# Side-chain replacements in a minibinder for the nuclease YqgF

The target is the bacterial pre-16S rRNA-processing nuclease YqgF.

Target sequence: MIFIGIDPGVKTGYAVWCTDQKKLVEVKTIGITMAMDLVRYERDMRGDLLVIVEDARKRKYFKGENINAKAQGAGSVKRDCSIWEEFLKSLGIGYVMRAPRNTKTSEQYFKKMTRWTGRTSSHARDAALLVVGMKAQNNLLIKN

Starting binder sequence: MSEQLKRLKRLMKREFGDPMARAFVHLVSQNSAYYRAEVRDFLKRKGPRAAEILRLFDEYFAAQ

Folding the sequences together gives this model.
Amino acid sequence: MIFIGIDPGVKTGYAVWCTDQKKLVEVKTIGITMAMDLVRYERDMRGDLLVIVEDARKRKYFKGENINAKAQGAGSVKRDCSIWEEFLKSLGIGYVMRAPRNTKTSEQYFKKMTRWTGRTSSHARDAALLVVGMKAQNNLLIKN
Amino acid sequence: MSEQLKRLKRLMKREFGDPMARAFVHLVSQNSAYYRAEVRDFLKRKGPRAAEILRLFDEYFAAQ
């Protein structure tokens, strides 16, 4: 089975984890429409697919942050998250929306942890970290 | 995009539609052994419908 990680935005983080091979097979940054085309492709190829989307709508801001600027900057990404959920629902694709992480992972640490050898953006790494290490039964453990 | 890939895209679009053709060209243009094998297996499973596409796909990678 495969897990697809999505970090929404104009530049979309796109990652594919293969449970059978126990490895990341894609980690990249692409346009939102290409990411949707690839998700549709993988649905048609496999049928055993779960999409995990980082949902900016679930972000919590800490006291002392510039909440107004961050909220305005996140508005288009929040819309993209709504579009991703509607897209996945409409096609009957299994998915989970997850709250964003508050920590960033450097490319050097990401390569060490995942053994990925290609170049990555922060968007691509964020997408990969949604799905890396997942097992077929882990979909029961990701509903929080 | 090469003339070989343009031809593959046209055939994929005709047989499977625009979204599949865009995804196919994107995956084929990458240097990924995983997706090369996956795409090839997809084309084989489609049988005679994809036979010309599979032949051109194999020719494309033989020239790489």
């Amino acid at each position: 089975m495969i897990f697809i990680g999505i970090d929404p935005g104009v530049k979309t983080g796109y990652a594919v984890w293969c449970t059978d091979q126990k490895k990341l097979v894609e980690v990249k940054t692409i346009g939102i429409t290409m990411a949707m085309d690839l998700v549709r492709y993988e649905r048609d190829m496999r049928g055993d697919l779960l999409v995990i989307v980082e949902d900016a709508r679930k972000r919590k801001y800490f006291k002392g942050e510039n909440i107004n600027a961050k909220a305005q900057g996140a508005g288009s990404v929040k819309r993209d998250c709504s579009i991703w959920e509607e897209f996945l629902k409409s096609l009957g694709i299994g998915y989970v929306m997850r709250a964003p992480r508050n920590t960033k992972t450097s490319e050097q640490y990401f390569k060490k942890m995942t053994r990925w050898t290609g170049r990555t953006s922060s968007h691509a790494r964020d997408a990969a970290l949604l799905v890396v290490g997942m097992k077929a039964q882990n979909n029961l453990l990701i509903k929080n | 995009m090469s003339e070989q890939l343009k031809r593959l895209k046209r055939l994929m679009k005709r047989e499977f539609g625009d979204p599949m053709a865009r995804a196919f060209v994107h995956l084929v243009s990458q240097n990924s052994a995983y997706y090369r094998a996956e795409v090839r297996d997809f084309l084989k499973r489609k049988g005679p419908r994809a036979a010309e596409i599979l032949r051109l796909f194999d020719e494309y990678f033989a020239a790489q």

Every structure and binding outcome here is a computer prediction, with nothing measured in the lab.

## The binder's second and third helices

Step 1 is Ala23Leu + Tyr34His. Ala23, in helix 2, rests against the target's Asp37 and Tyr41. Tyr34, in helix 3, touches the target's Gln21 and Val25 and hydrogen-bonds to its Arg46. The prediction flags a large affinity loss, and no reliable complex emerges. Leucine may crowd a tight site, or histidine may fall short of tyrosine's partners. The starting design remains the parent sequence, the best so far and the basis for the next step.

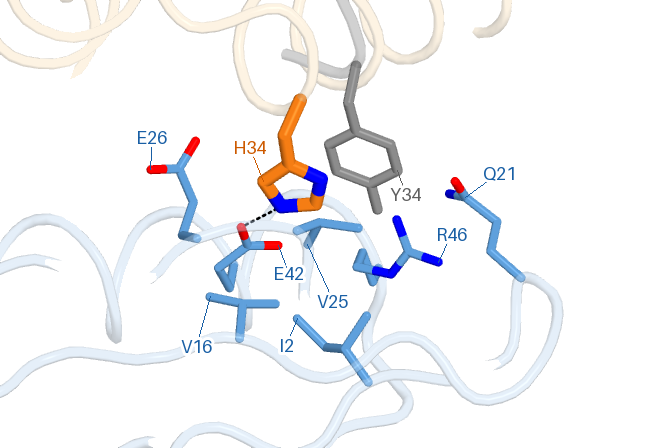
Tyr34His near the target's Gln21, Val25 and Arg46, with the old side chain gray, the new one orange and target residues blue. In every panel, a dashed line is a polar contact in that particular model; only those that persist from model to model count as bonds in the text.

Step 2 is Ala23Pro + His26Tyr, both in helix 2. Ala23 meets the target's Asp37 and Tyr41, while His26 hydrogen-bonds to target Lys28 and lies against it, Met34 and Leu38. Swapped into the parent sequence, the pair impairs predicted binding. The binder's placement becomes uncertain. Proline lacks the backbone NH that a helix relies on, making it a suspect, though tyrosine could also contribute.

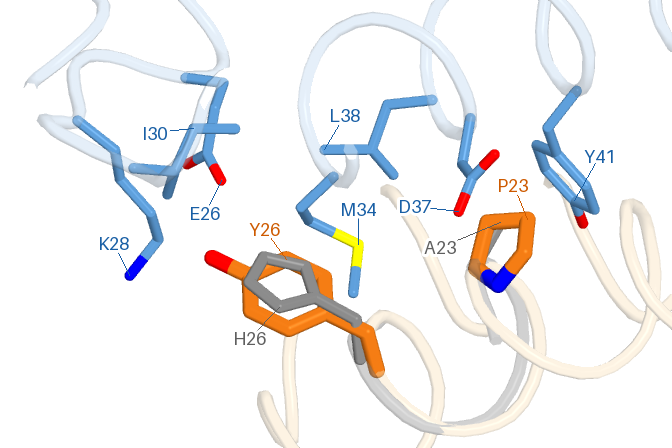
Ala23Pro + His26Tyr beside the target's Lys28, Met34, Asp37, Leu38 and Tyr41.

Step 3 is Leu27Ile + Glu38Trp. Leu27, in helix 2, contacts the target's Leu38 and Tyr41. Glu38, in helix 3, forms a salt bridge with target Arg46, touches Met45 and sits near the like-charged Glu42. Modelled binding worsens sharply, leaving no trustworthy structure. Tryptophan cannot keep the salt bridge, and isoleucine branches closer to the backbone than leucine, so either could be responsible.

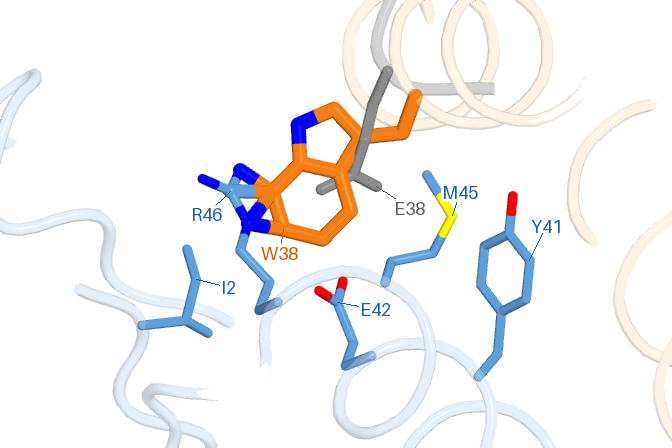
Glu38Trp near the target's Glu42, Met45 and Arg46.

Step 4 is Arg22His + Phe42Leu. Arg22, in helix 2, makes a salt bridge with target Asp37, and Phe42, in helix 3, leans on target Met45. The forecast is little change in affinity. His22 hydrogen-bonds to target Asp37 and reaches Met34, while Leu42 touches the target's Tyr41 and Met45. Each seems to take over its predecessor's job, but the parent sequence is kept.

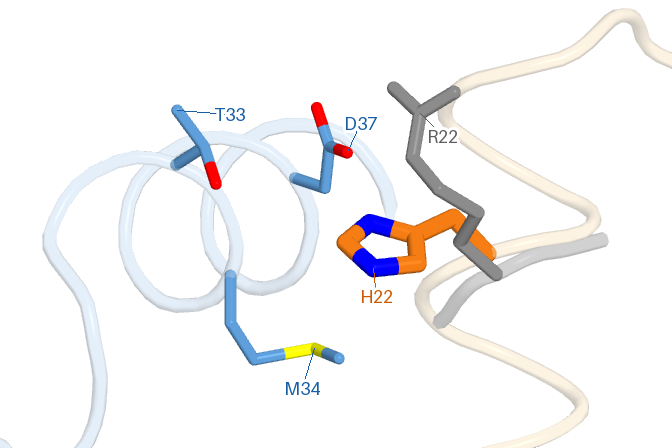
Arg22His beside the target's Thr33, Met34 and Asp37.

## Helix 2 and the target's Lys28, Leu38 and Tyr41

Step 5 is His26Phe, at the residue that hydrogen-bonds to target Lys28 and touches Met34 and Leu38. The replacement leaves predicted binding about the same and is not carried forward. Phenylalanine gives up the hydrogen bond but lies against the target's Ile30, Met34 and Leu38. Added nonpolar contact plausibly offsets the polar loss.

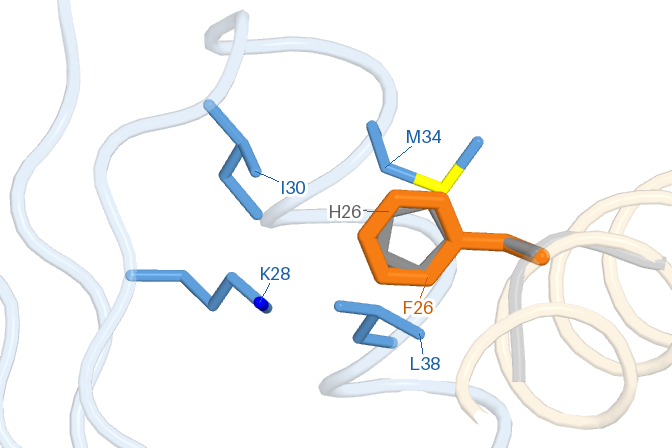
His26Phe among the target's Lys28, Ile30, Met34 and Leu38.

Step 6 is His26Arg + Glu38Ala, replacing the binder's partners for the target's Lys28 and Arg46, respectively. Computed binding falls steeply, and no dependable arrangement is found. Arginine would bring positive charge toward target Lys28, while alanine removes the salt bridge, so both may hurt.

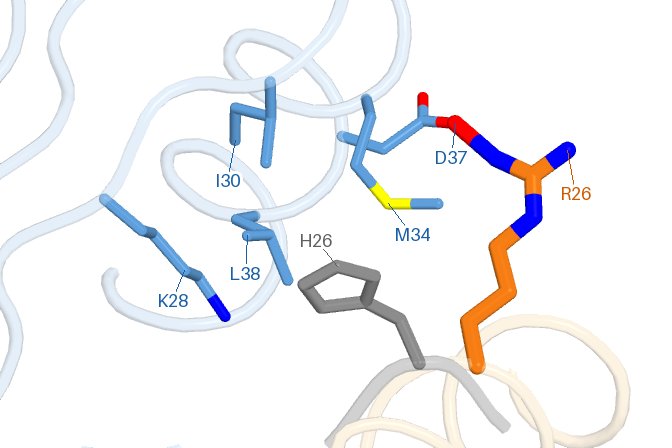
His26Arg near the target's Lys28, Met34 and Leu38.

Step 7 is Ala23Asp, at the small residue tucked against the target's Asp37 and Tyr41. A large affinity loss is predicted, with no convincing complex. A carboxylate here would probably be repelled by target Asp37 and would have to shed water to fit against the Tyr41 ring.

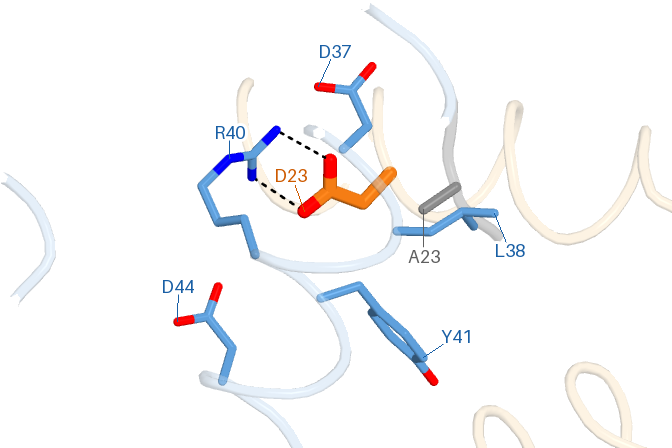
Ala23Asp near the target's Asp37, Leu38 and Tyr41.

Step 8 is Leu27Phe, where leucine nestles against the target's Leu38 and Tyr41. In the parent sequence, this replacement weakens modelled binding. The docking is too uncertain to read contacts from. Since both side chains are nonpolar, the likely problem is shape: a broad, rigid ring may not fit where leucine does.

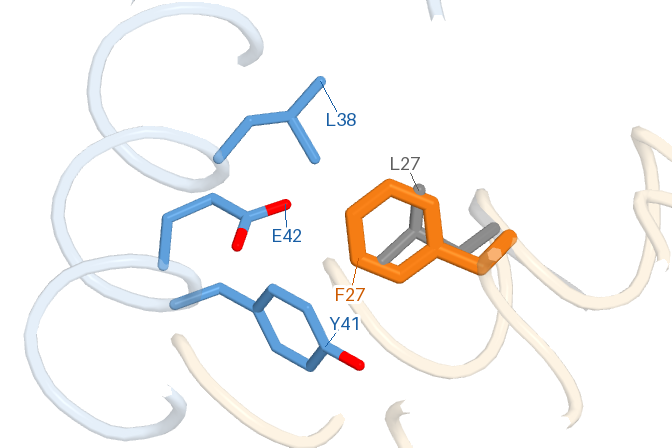
Leu27Phe beside the target's Leu38, Tyr41 and Glu42.

## Around the target's Asp37, Glu42 and Arg46

Step 9 is Pro19Ser + Tyr34Arg. Pro19, in helix 2, only grazes the target's Asp37 and Arg40. Tyr34 touches target Gln21 and Val25 and hydrogen-bonds to Arg46. Predicted binding improves, and this variant becomes the parent sequence.

Ser19 hydrogen-bonds to target Asp37. Arg34 keeps the contact with target Val25 and forms salt bridges with Glu26 and Glu42, although it lies near the positive Arg46. Binder Glu38 also gains a hydrogen bond to target Tyr41. Both new side chains suit their acidic neighbors, so neither can be given the credit alone.

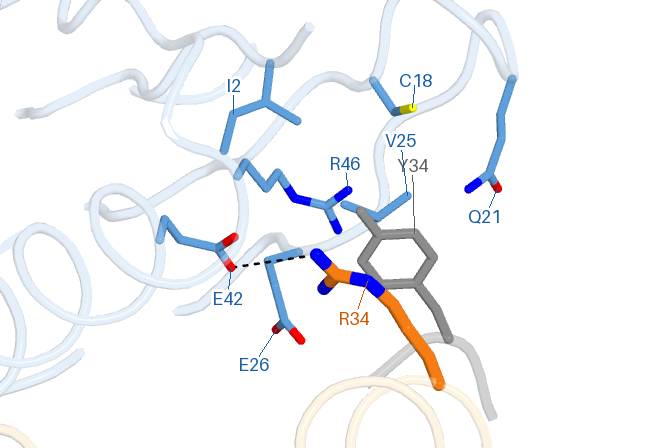
Tyr34Arg among the target's Val25, Glu26, Glu42 and Arg46.

Step 10 is Glu38Ala by itself. Glu38 now pairs with target Arg46 and hydrogen-bonds to Tyr41, while staying close to Glu42. The prediction points to an affinity loss. Alanine scarcely reaches the target's Tyr41 and Met45. Glutamate's polar links apparently outweigh any repulsion from target Glu42, which may also account for part of the declines in steps 3 and 6.

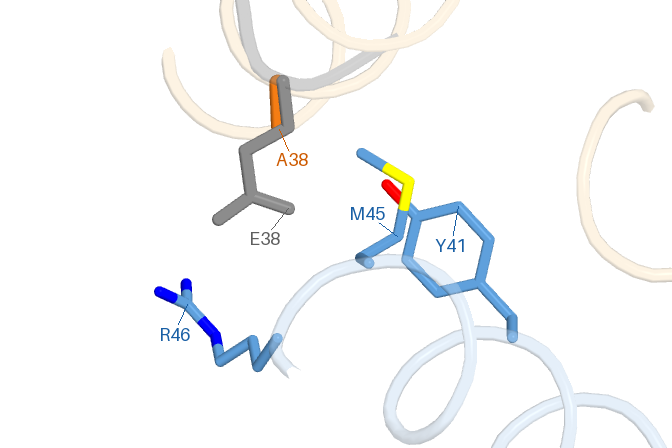
Glu38Ala near the target's Tyr41, Met45 and Arg46.

## Position 26 and the target's Lys28

Step 11 is Lys9Tyr + His26Phe. Lys9, in helix 1, has no lasting contact with the target. His26 hydrogen-bonds to target Lys28 and touches Met34 and Leu38. Together, the replacements severely impair predicted binding.

Tyr9 makes no lasting contact either, and Phe26 rests on the target's Lys28, Ile30, Met34 and Leu38 without the hydrogen bond. These contacts do not explain so large a drop, given that His26Phe was neutral in step 5. Tyr9 may disturb the binder's fold, or histidine may matter more in this parent sequence.

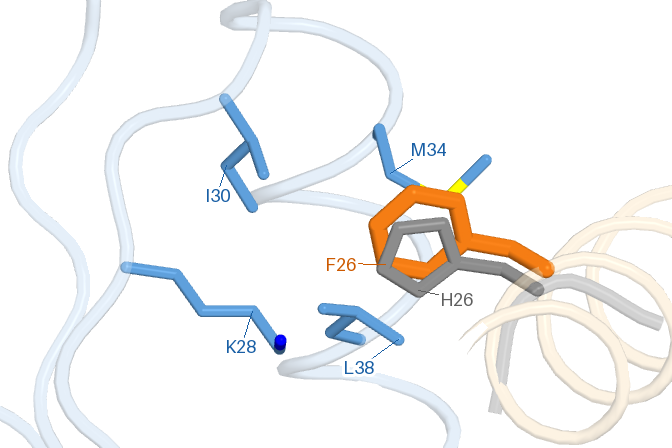
His26Phe against the target's Lys28, Ile30, Met34 and Leu38.

Step 12 is His26Phe + Gln30Glu, replacing helix 2 residues that each hydrogen-bond to target Lys28. Computed binding worsens. Phe26 sits as in step 11, and Glu30 forms a salt bridge with target Lys28. That attraction may be offset by the nearby target Glu26 or by the loss of histidine's hydrogen bond. A new salt bridge does not guarantee a better design.

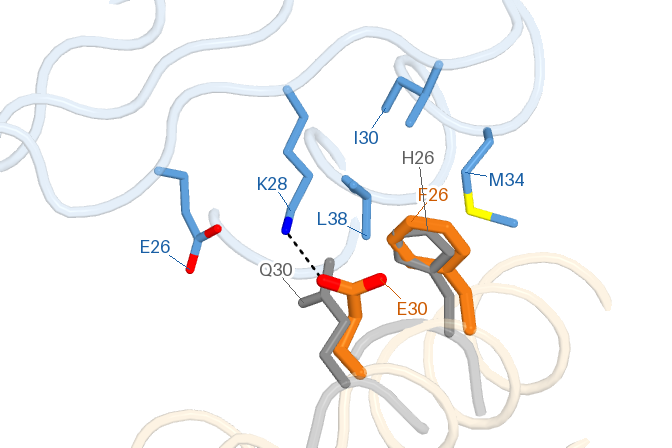
His26Phe + Gln30Glu near the target's Glu26, Lys28, Met34 and Leu38.

## Along the target's helix from Met34 to Met45

Step 13 is Phe42Arg, at the ring that leans on target Met45. The forecast is lower affinity. Arg42 still touches target Met45 but also presses against the like-charged Arg46, and binder Glu38 loses its hydrogen bond to target Tyr41. Charge repulsion is a likely cause, consistent with uncharged leucine being tolerated here in step 4.

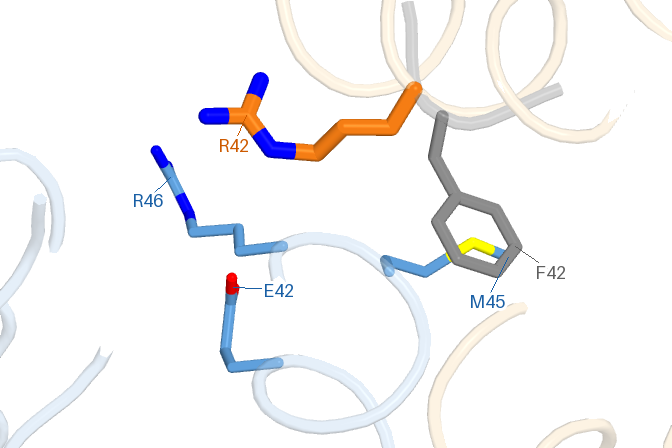
Phe42Arg near the target's Glu42, Met45 and Arg46, with the old binder overlaid on the new pose.

Step 14 is His26Asp + Leu27His. Both original residues touch target Leu38, with His26 also meeting Lys28 and Met34, and Leu27 meeting Tyr41. The pair greatly weakens modelled binding. Asp26 forms a salt bridge with target Lys28 and still touches Met34, and His27 stays on Tyr41, but neither contacts Leu38. Binder Gln30 also loses its hydrogen bond to target Lys28. Uncovering the nonpolar target Leu38 probably costs more than the charge pair returns.

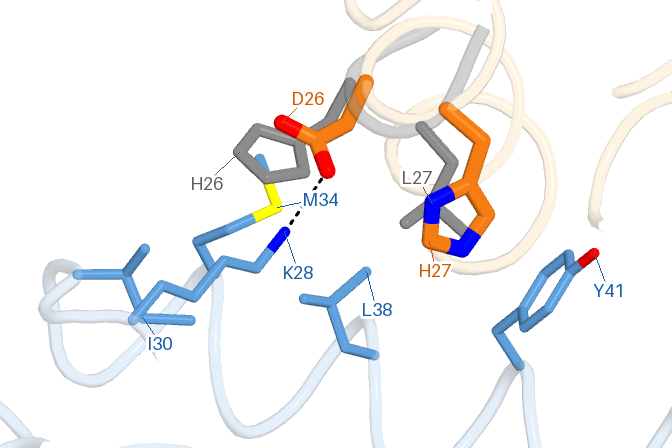
His26Asp + Leu27His beside the target's Lys28, Met34, Leu38 and Tyr41.

Step 15 is His26Arg + Arg34Tyr. His26 links the target's Lys28, Met34 and Leu38, while Arg34 touches target Val25 and pairs with Glu26 and Glu42. Predicted binding declines. Arg26 keeps target Met34 but loses Leu38 and sits near the positive Lys28. The restored Tyr34 touches only target Val25. Charge matching looks poorer at both sites, so this step does not isolate the value of Arg34.

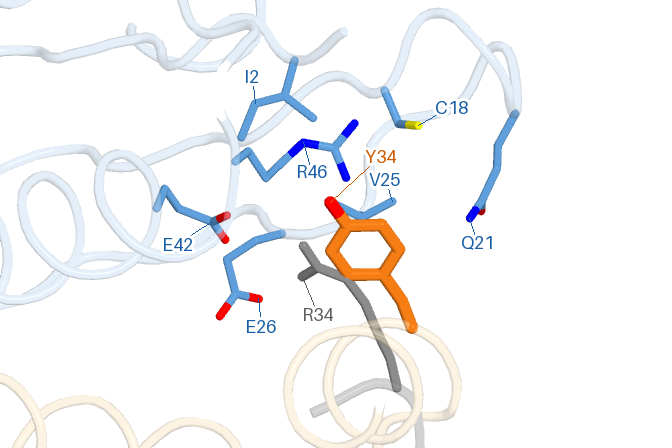
Arg34Tyr near the target's Val25, Glu26, Glu42 and Arg46.

Step 16 is Arg34Lys + Arg45Tyr, both in helix 3. Arg34 bridges the target's Glu26 and Glu42, whereas Arg45 just brushes target Met45. The prediction flags a large affinity loss and gives no credible binding mode. Lysine keeps the charge but may not span the acids as arginine's broad tip does. An effect of Tyr45 cannot be excluded.

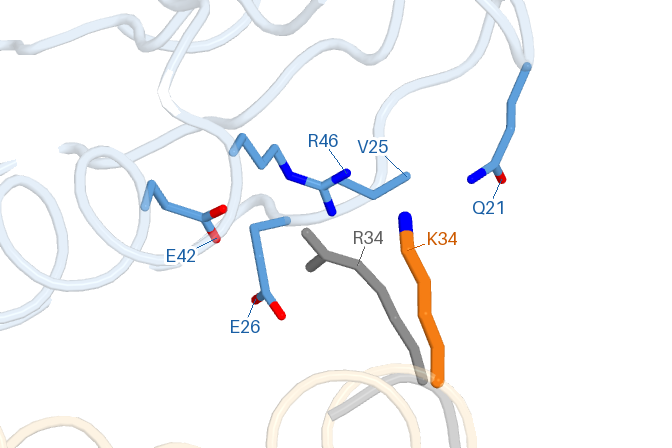
Arg34Lys near the target's Val25, Glu26 and Glu42, with the variant overlaid on the earlier design's pose.

Step 17 is Val39Gln, at a helix 3 residue that hardly reaches target Tyr41. Swapped into the parent sequence, it strongly boosts predicted binding and is kept. Gln39 hydrogen-bonds to target Tyr41, while binder Glu38 gives up that role. Elsewhere, binder Ala23 gains contact with target Leu38, Gln30 hydrogen-bonds to target Glu26, and Tyr35 loses its hydrogen bond to target Glu26 but settles against Val25. Glutamine's longer, polar side chain probably reaches a partner that valine cannot, helping both helices seat.

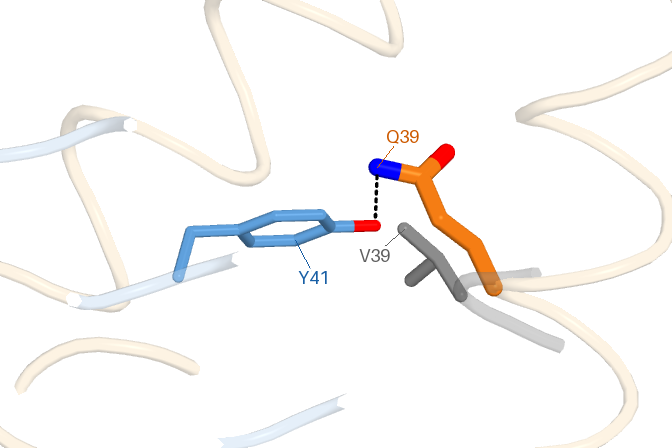
Val39Gln beside the target's Tyr41.

## The complex as a whole

The best design overall carries Pro19Ser + Tyr34Arg + Val39Gln. It is predicted to bind far better than the starting design, and its interface is modelled with confidence.

Final binder sequence: MSEQLKRLKRLMKREFGDSMARAFVHLVSQNSARYRAEQRDFLKRKGPRAAEILRLFDEYFAAQ

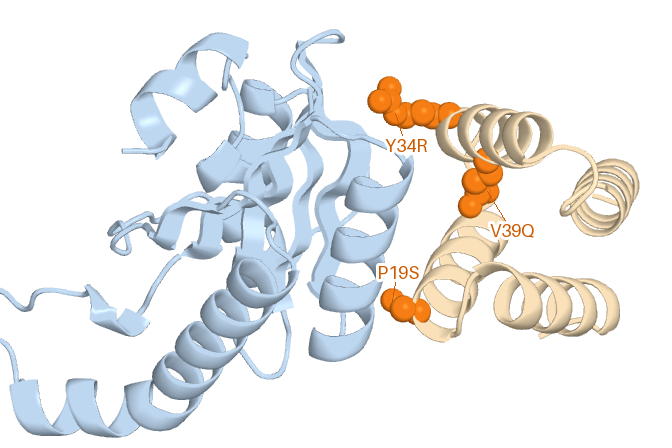
The final complex, with the target pale blue, the binder pale orange and the side chains changed from the start shown as orange spheres.

## What the predictions favor against YqgF

The predictions favor close nonpolar packing around the target's Leu38, Tyr41 and Met45. The binder's Met20, Ala23, Phe24, Leu27 and Tyr35 surround target Tyr41, and an uncharged Gln39 hydrogen-bonds to it, the only replacement to improve the prediction on its own. Alanine at binder position 23 and leucine at 27 fare better than every variant that replaces them. Position 42 suits a nonpolar side chain against target Met45.

Around this core, the predictions favor matched polar partners. Binder Ser19 and Arg22 engage target Asp37, and Glu38 pairs with target Arg46. Binder His26 and Gln30 hydrogen-bond to target Lys28, with the histidine ring also covering Met34 and Leu38. Arginine is the preferred residue at binder position 34, with some caution: it arrives together with Ser19, and the final model shows it against target Val25 without its earlier salt bridges.

The predictions argue against an acid at binder position 23, a bulky ring at 27, arginine at 42 and removal of the glutamate at 38. On the less direct evidence of paired replacements, they also disfavor either charge at position 26, especially where it leaves target Leu38 uncovered.